Designing a nanobody against a negative regulator of sigma-B

The target was the negative regulator of sigma-B (phosphoserine phosphatase) from Bacillaceae.

Target sequence: MTLSNQSDKKIDIYGYQVPKKSQVICGDRYFWIDTKDYFLCVLSDGLGSGEAAYMASSAVIREIEQSHDEDVQTLMEKCNKALKSTRGAAVAIIKVYYKSREFVYSCVGNLNFYLFYPSDKLIYPLPVMGYLSGKPQRFNTQRYSYVPNSKFLFHSDGVEPRSIKSLLRTSMSLDELVVRVRQNEHLRTDDFTFIAGFLS

Starting nanobody, numbered sequentially rather than by an antibody scheme: QVQLQESGGGLVQAGGSLRLSCAGSGRTDDIETAAWFRQAPGKEREFVSSIEFRLGDTVYRDSVKGRFTIARDNAANAVYLQMNSLKPEDTAVYYCAARDPGGSYRYWGQGTQVTVSS

This is the structural model for those sequences.
Amino acid sequence: MTLSNQSDKKIDIYGYQVPKKSQVICGDRYFWIDTKDYFLCVLSDGLGSGEAAYMASSAVIREIEQSHDEDVQTLMEKCNKALKSTRGAAVAIIKVYYKSREFVYSCVGNLNFYLFYPSDKLIYPLPVMGYLSGKPQRFNTQRYSYVPNSKFLFHSDGVEPRSIKSLLRTSMSLDELVVRVRQNEHLRTDDFTFIAGFLS
Amino acid sequence: QVQLQESGGGLVQAGGSLRLSCAGSGRTDDIETAAWFRQAPGKEREFVSSIEFRLGDTVYRDSVKGRFTIARDNAANAVYLQMNSLKPEDTAVYYCAARDPGGSYRYWGQGTQVTVSS
């Protein structure tokens, strides 16, 4: 028997990505940072494919690396400015505040975030249609509470799970959730990217 | 598996310079970005600078722009941080970190101490 020394962890997280079948470079990019006070994760899907999409999503990642201590609304505005010289990208950001057990989410474009409470409630903050490219953009930045043992799935449009609530409800470990999401990887028609997490 | 080793830390007077090095070994082919983080006593680890290997793009924390320069030496499989005009506020343990294309920084060195005396 092997025991893990993860008793002080506030989040278990797993990220996974495979490019569109015709590509070796992925236009989706993701990045997270976990501090003692907060966890921040960005997912970006660059418009187009290949190198152009990668350049766009990379601009988003660079901005988040520099500014992750800012609030989500400010980060979305900075990402928009950073995308001015690119073809643009879908951008979604979640920031989880451990002390208050809240999260803040904002998304522009075809990216999805779902959080499942142990009480059998599913939270799906709605994205704003469009993409960021440095032009004026409306944001819908929303704040929610979470409780211990909440589970989440954050994914690009290349990941198409059939029943999100059932998937999150019945996956008893992060490893199980990851295996079940990956089952449809071979059917992908786009970059296949997701981040799964279990909150304590 | 990737292993990172920092060197070049030390004690320096304010206004001085140091050059940190990060040597990578192991399975480094998939590394996309290398970065420097730092942690002062009683504070959280904070981002300092990164270099993205495919595009050559660099990022700097605002408080170090114009004073610090990150660079990659592909032949030596190494990344450097040139730190000029050092201030006591730069005193910290400096960590080298690396990440693959999809991800978070998951490879970390053990750190090198930089102490800037006034």

All structures and binding outcomes here were computed by a model, not measured.

The first candidate, E32D/E52D/R54Y/R106K, was predicted to bind worse than the start. In the starting nanobody, E32 in CDR1 formed a salt bridge with target R29, and both it and E52 in CDR2 hydrogen-bonded to target Y54. Binder R54, also in CDR2, lay against target I25 and Y54 and paired with target E51, while R106 in CDR3 had no consistent contact. Shortening both acids may have strained their bonds, but the variant could not be placed reliably, and no single change could be blamed.

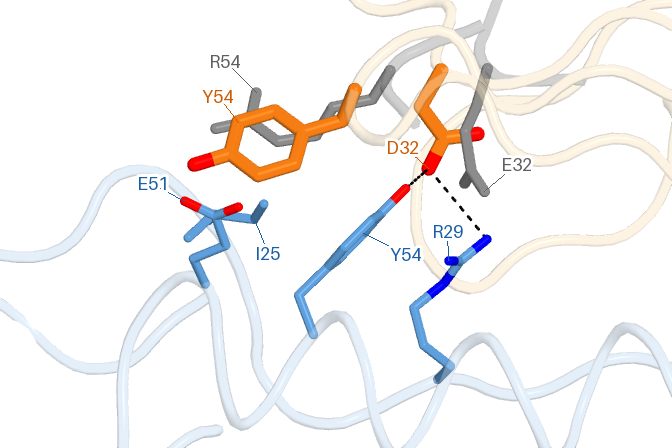
Binder changes R54Y and E32D are shown with target I25, R29, E51 and Y54, with old side chains gray, new ones orange and target residues blue. Only one of the repeated predictions is pictured each time, with dashes for its possible hydrogen bonds; the text counts only contacts that most of the models share.

S104M, in CDR3, also ranked lower than the start. The small serine had rested against target W32. Methionine can pack well against an aromatic ring if it has room, but here the model found no dependable binding arrangement, which suggested that the longer side chain was hard to accommodate.

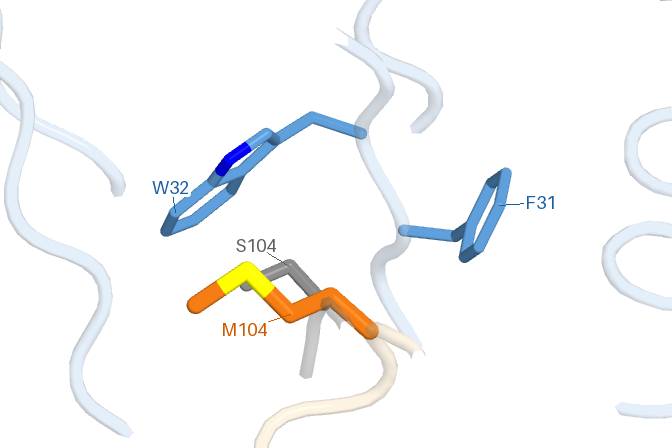
Binder S104M is shown with target F31 and W32.

With P101S in CDR3, predicted binding improved. The serine kept the backbone hydrogen bond that proline had made to target R29 and added a hydrogen bond to target Q17. Nearby, binder G103 gained a backbone-to-backbone bond with target W32. Proline restricts the backbone, so removing it may have let the loop settle against this target strand. The candidate became the running best.

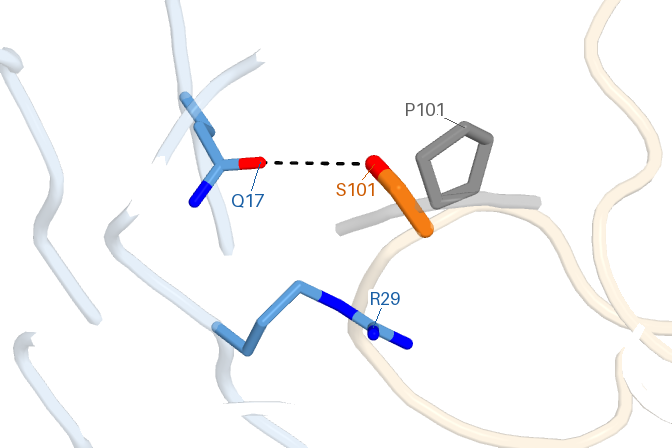
Binder P101S is shown with target Q17 and R29.

R54Y on its own reduced predicted binding relative to the running best. The tyrosine lay against target I25, E51 and Y54, but the arginine's salt bridge to E51 was gone, as was the bond from binder G103 to target W32. In this background, the ring's packing apparently did not make up for those losses.

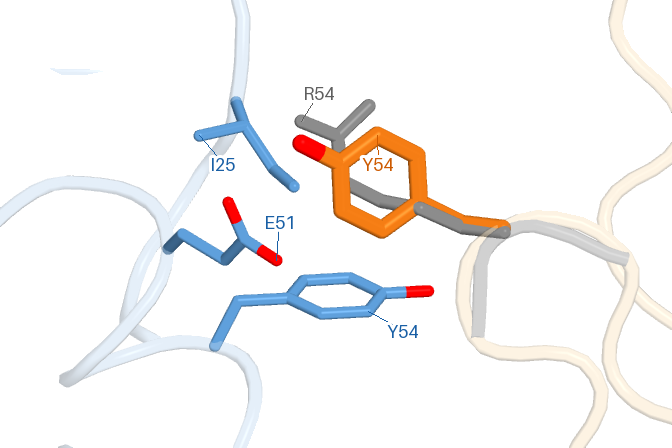
Binder R54Y is shown with target I25, E51 and Y54.

S104G improved predicted binding by a large margin. Serine had packed against target W32, whereas glycine only grazed it, so contact at this position did not explain the gain. In the new model, however, the backbone of binder G103 bonded to target Y30 as well as W32. Glycine takes up little space and allows backbone angles that other residues resist, which probably helped CDR3 follow the strand. The running best now carried P101S/S104G.

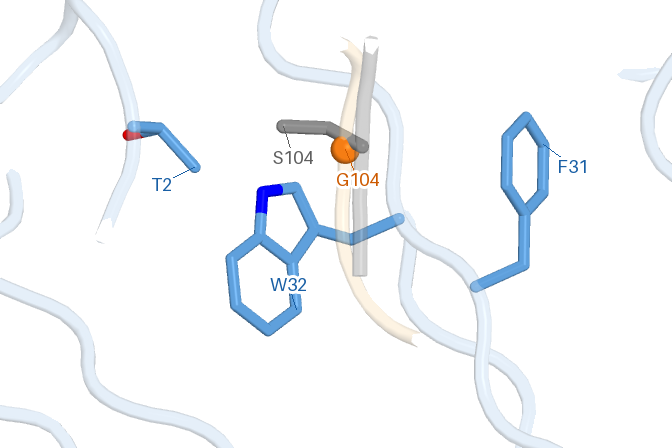
Binder S104G is shown with target T2, F31 and W32.

The candidate E32L/S50I/R99K/G103D ranked far lower. Leucine could not keep the salt bridge from binder E32 to target R29, nor isoleucine the hydrogen bond from S50 in CDR2 to target E65. R99 in CDR3 had lain against target F31 and paired with E65, despite sitting near the like charge of target R29. Lysine kept the charge but changed the shape, and aspartate added a charged side chain where G103 met the strand. No trustworthy complex emerged to separate these effects.

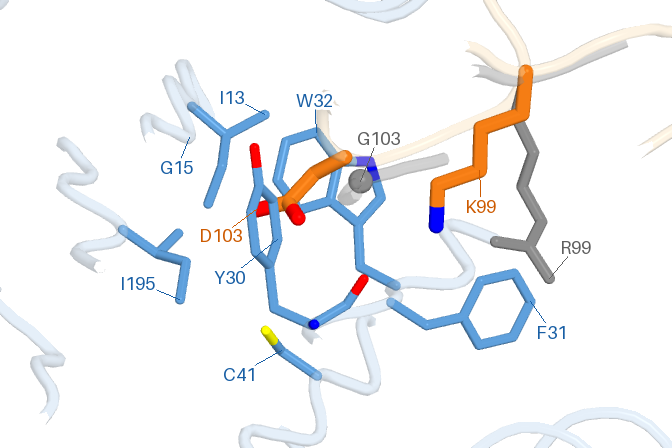
Binder R99K and G103D, overlaid on the earlier design's pose, are shown with target residues including Y30, F31 and W32.

Predicted binding was greatly reduced by V59T/R99V/S101I/G103A. The nanobody adopted a different pose, giving up the contacts of V59 in CDR2 with target R62 and Q66, of R99 with F31 and E65, and of G103 with the strand. Binder T59 now lay against target V179, R180 and Q183, hydrogen-bonding to the last, and V99 met target T170 and M172. Binder A103 only brushed target P118, and I101 had no lasting partner. These new contacts more likely reflected loss of the original fit than a useful second site.

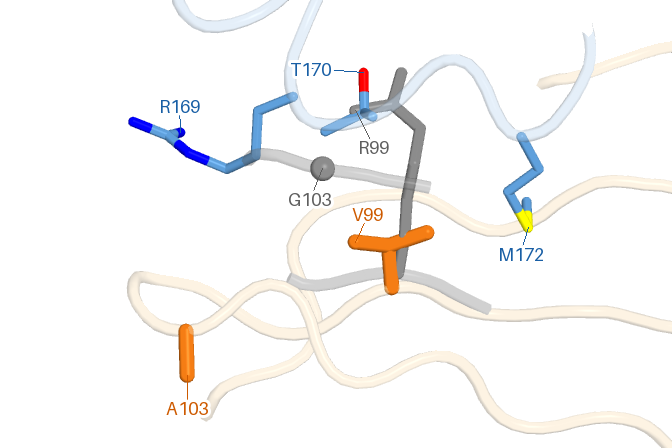
Binder R99V and G103A are shown with target R169, T170 and M172, with the old binder overlaid on the new pose.

G102M, in CDR3, was predicted to bind far worse. Glycine had only lightly touched target Y30, while methionine packed against target Y14 and G15 and made backbone hydrogen bonds to Y30 and W32. Binder S101 also gained a backbone bond to target Y30, but G103 lost its own. The loop seemed to have rearranged around the larger residue, and the added contacts did not amount to a better predicted fit.

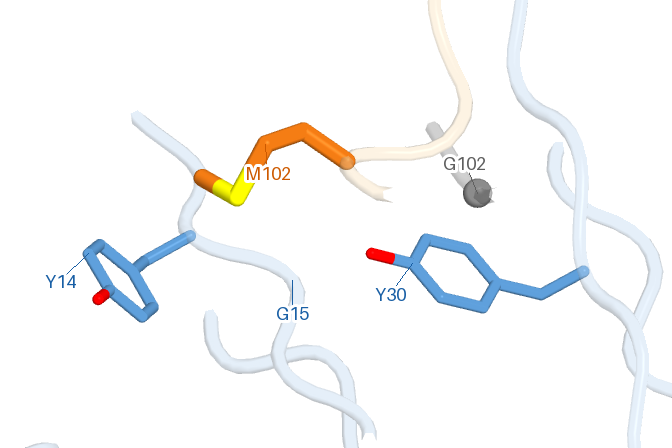
Binder G102M is shown with target Y14, G15 and Y30.

S50Y/D57A/R99I/G104K likewise ranked far below the running best. It put a large ring where binder S50 had bonded to target E65, removed the charges that paired D57 in CDR2 with target R62 and R99 with E65, and placed a long side chain beside target W32. Several of these could have contributed, but the modelled placement was too uncertain to say which.

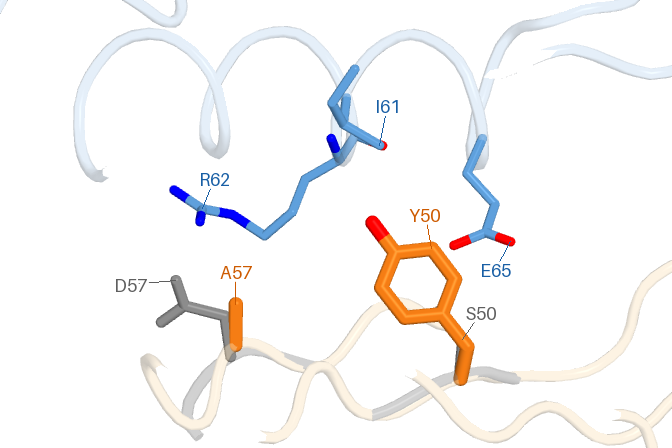
Binder S50Y and D57A, overlaid on the earlier design's pose, are shown with target I61, R62 and E65.

G103I sharply reduced predicted binding. This glycine had bonded through its backbone to the backbones of target Y30 and W32, and with isoleucine the model could not settle on a complex. Such bonds require the chains to come close, and a branched side chain may have blocked that approach or prevented the necessary loop shape.

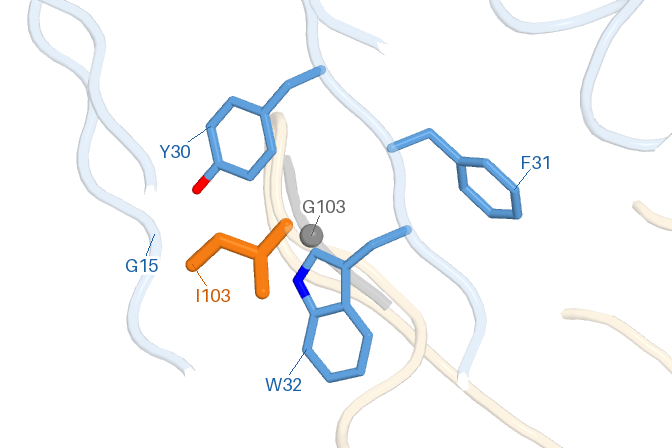
Binder G103I is shown with target G15, Y30, F31 and W32.

With R54Q, the nanobody was predicted to bind worse. In the running best, the arginine lay against target I25 and Y54, though it no longer showed a salt bridge to E51. The shorter glutamine kept only the contact with target Y54. Reaching I25 therefore seemed useful, although the earlier tyrosine had shown that it was not sufficient.

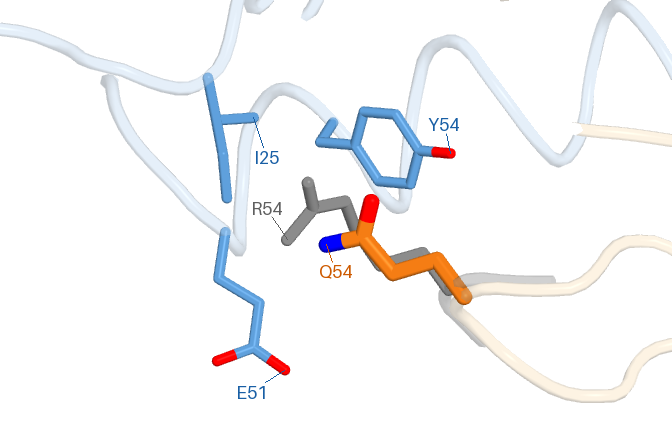
Binder R54Q is shown with target I25, E51 and Y54.

R106K left predicted binding essentially unchanged. The arginine had only brushed target M1 and L3, and lysine made no consistent contact. Exchanging one positive residue for another at the edge of the interface appeared to matter little, and the running best kept its arginine.

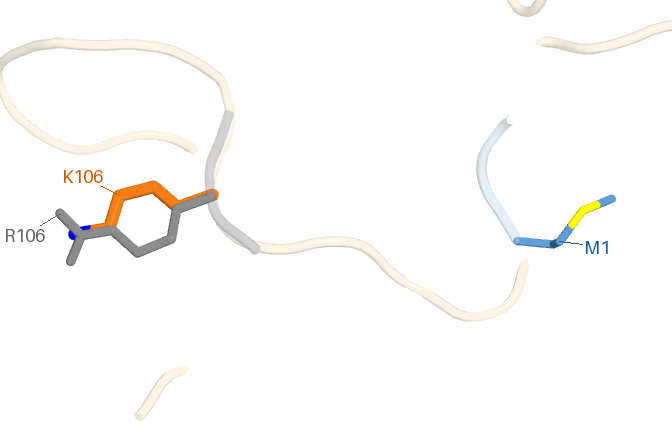
Binder R106K is shown with target M1.

Y105S, in CDR3, ranked far lower. The tyrosine had packed against target F31 and E65 and hydrogen-bonded to E65, linking the strand with a neighboring helix. Serine also has a hydroxyl but lacks the ring and the reach. It found no stable partner and the nanobody took a different pose, suggesting that Y105 was an anchor.

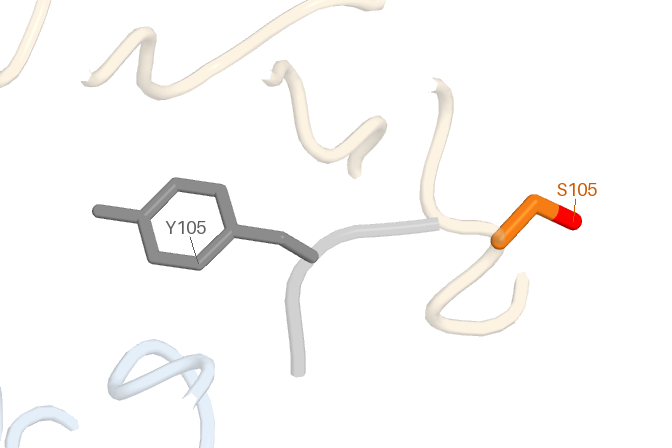
Binder Y105S is shown with the old binder overlaid on the new pose and no target residue close enough to draw.

The combination S50K/R99W/G102N/R106W was predicted to bind much worse. It replaced binder S50 and R99, both partners of target E65, and enlarged G102 and R106, which had made only glancing contacts. A lysine might in principle pair with E65, but charge helps only if the side chain fits. Without a credible pose, the individual effects remained unknown.

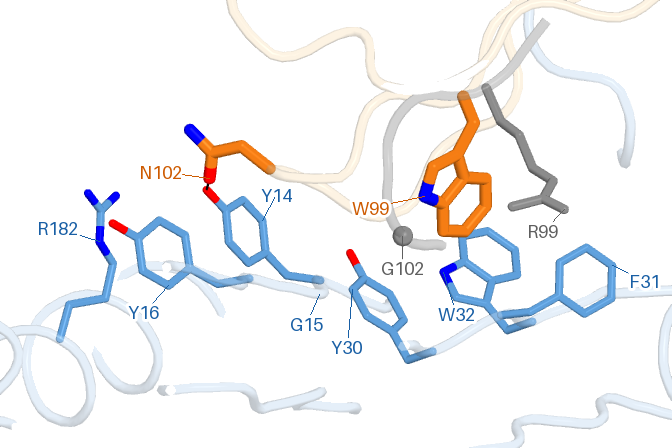
Binder R99W and G102N are shown with target residues including Y14, Y30, F31 and W32.

Predicted binding also fell steeply with T58N/R99Y/G104E/Y105L, and the model gave no reliable placement. Binder T58 in CDR2 had only skimmed target R62. The other changes removed the salt bridge from R99 and the hydrogen bond from Y105 to target E65, and put an acid in place of the glycine beside target W32. The single changes already tried at 104 and 105 made those positions plausible contributors.

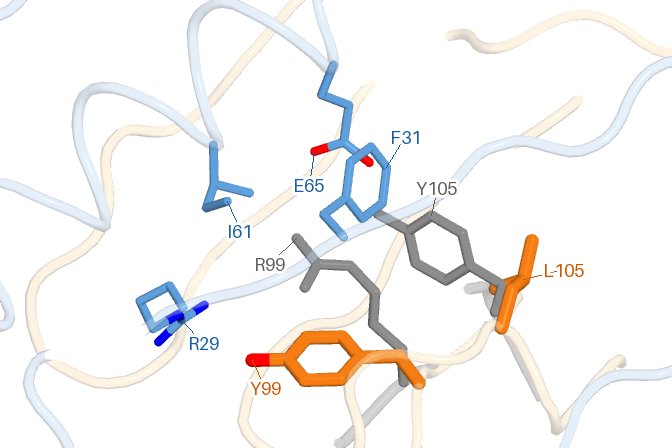
Binder R99Y and Y105L, overlaid on the earlier design's pose, are shown with target R29, F31, I61 and E65.

G104F ranked far lower than the running best. Phenylalanine did pack against target W32, which glycine had hardly touched. However, the backbone bond to target Y30 passed from binder G103 to G102, and G103 had lost the same bond with G102M. Together with the serine and methionine results at 104, this suggested that loop geometry mattered more here than side-chain packing.

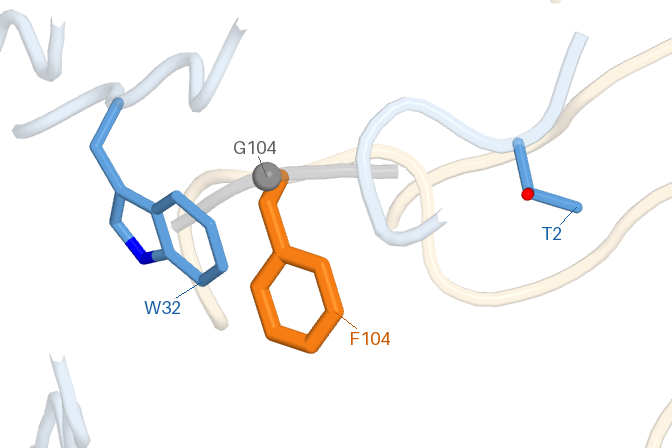
Binder G104F is shown with target T2 and W32.

E32D/R54Y/D57A/T58P improved predicted binding and became the running best. Binder D32 kept the salt bridge to target R29 and added a hydrogen bond to target Y54, while the unchanged binder E52 gained a salt bridge to R29. Binder Y54 packed against target I25, E51 and Y54 and hydrogen-bonded to E51, a bond absent when R54Y was tried alone. Binder A57 still lay against target R62 without the salt bridge, and P58 touched R62 as lightly as threonine had. The gain belonged to the set as a whole. E32D, R54Y and D57A had each appeared in lower-ranked candidates, so their value may have depended on the surrounding sequence.

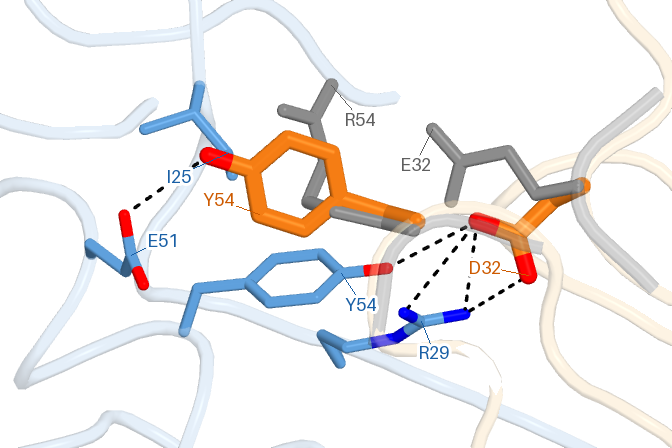
Binder R54Y and E32D are shown with target I25, R29, E51 and Y54.

That candidate was the best overall, carrying E32D/R54Y/D57A/T58P/P101S/S104G. It was predicted to bind far better than the start, and its interface was modelled with confidence.

Final sequence: QVQLQESGGGLVQAGGSLRLSCAGSGRTDDIDTAAWFRQAPGKEREFVSSIEFYLGAPVYRDSVKGRFTIARDNAANAVYLQMNSLKPEDTAVYYCAARDSGGGYRYWGQGTQVTVSS

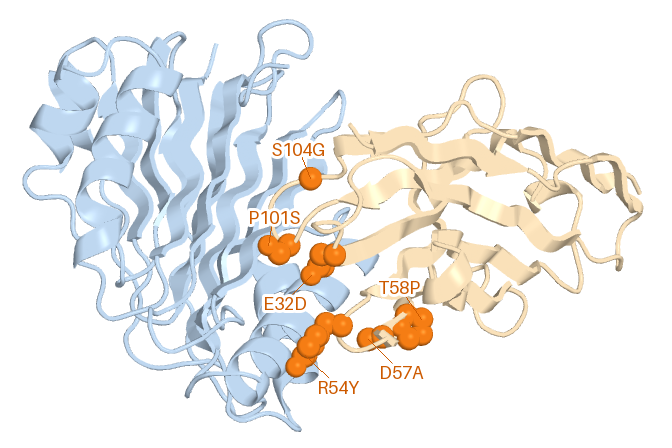
The final complex is shown with the target pale blue, the binder pale orange and the side chains that differ from the start as orange spheres.

Above all, the predictions favored a compact, flexible CDR3 against the target strand from R29 to W32. That meant serine rather than proline at binder 101 and glycines at 102, 103 and 104, with the backbone of G103 bonded to target Y30 and W32. They also favored tyrosine at binder 105, spanning target F31 and E65. Binder R99 and S50 completed the polar contacts to E65, though neither was changed alone.

Around target R29 and Y54, the favored design placed acids at binder 32 and 52. Binder 54 appeared to need a side chain large enough to reach target I25, with tyrosine favored only alongside other changes. Binder L55, A57 and V59 supplied nonpolar packing against the helical surface formed by target Y54, M55, R62 and Q66, while framework E44, F47 and D62 met target K36, E65 and Q66, respectively. The predictions argued against adding bulk at binder 102 to 104, even when it made new contacts, against shrinking Y105, and against changing several of the residues facing target F31 and E65 at once.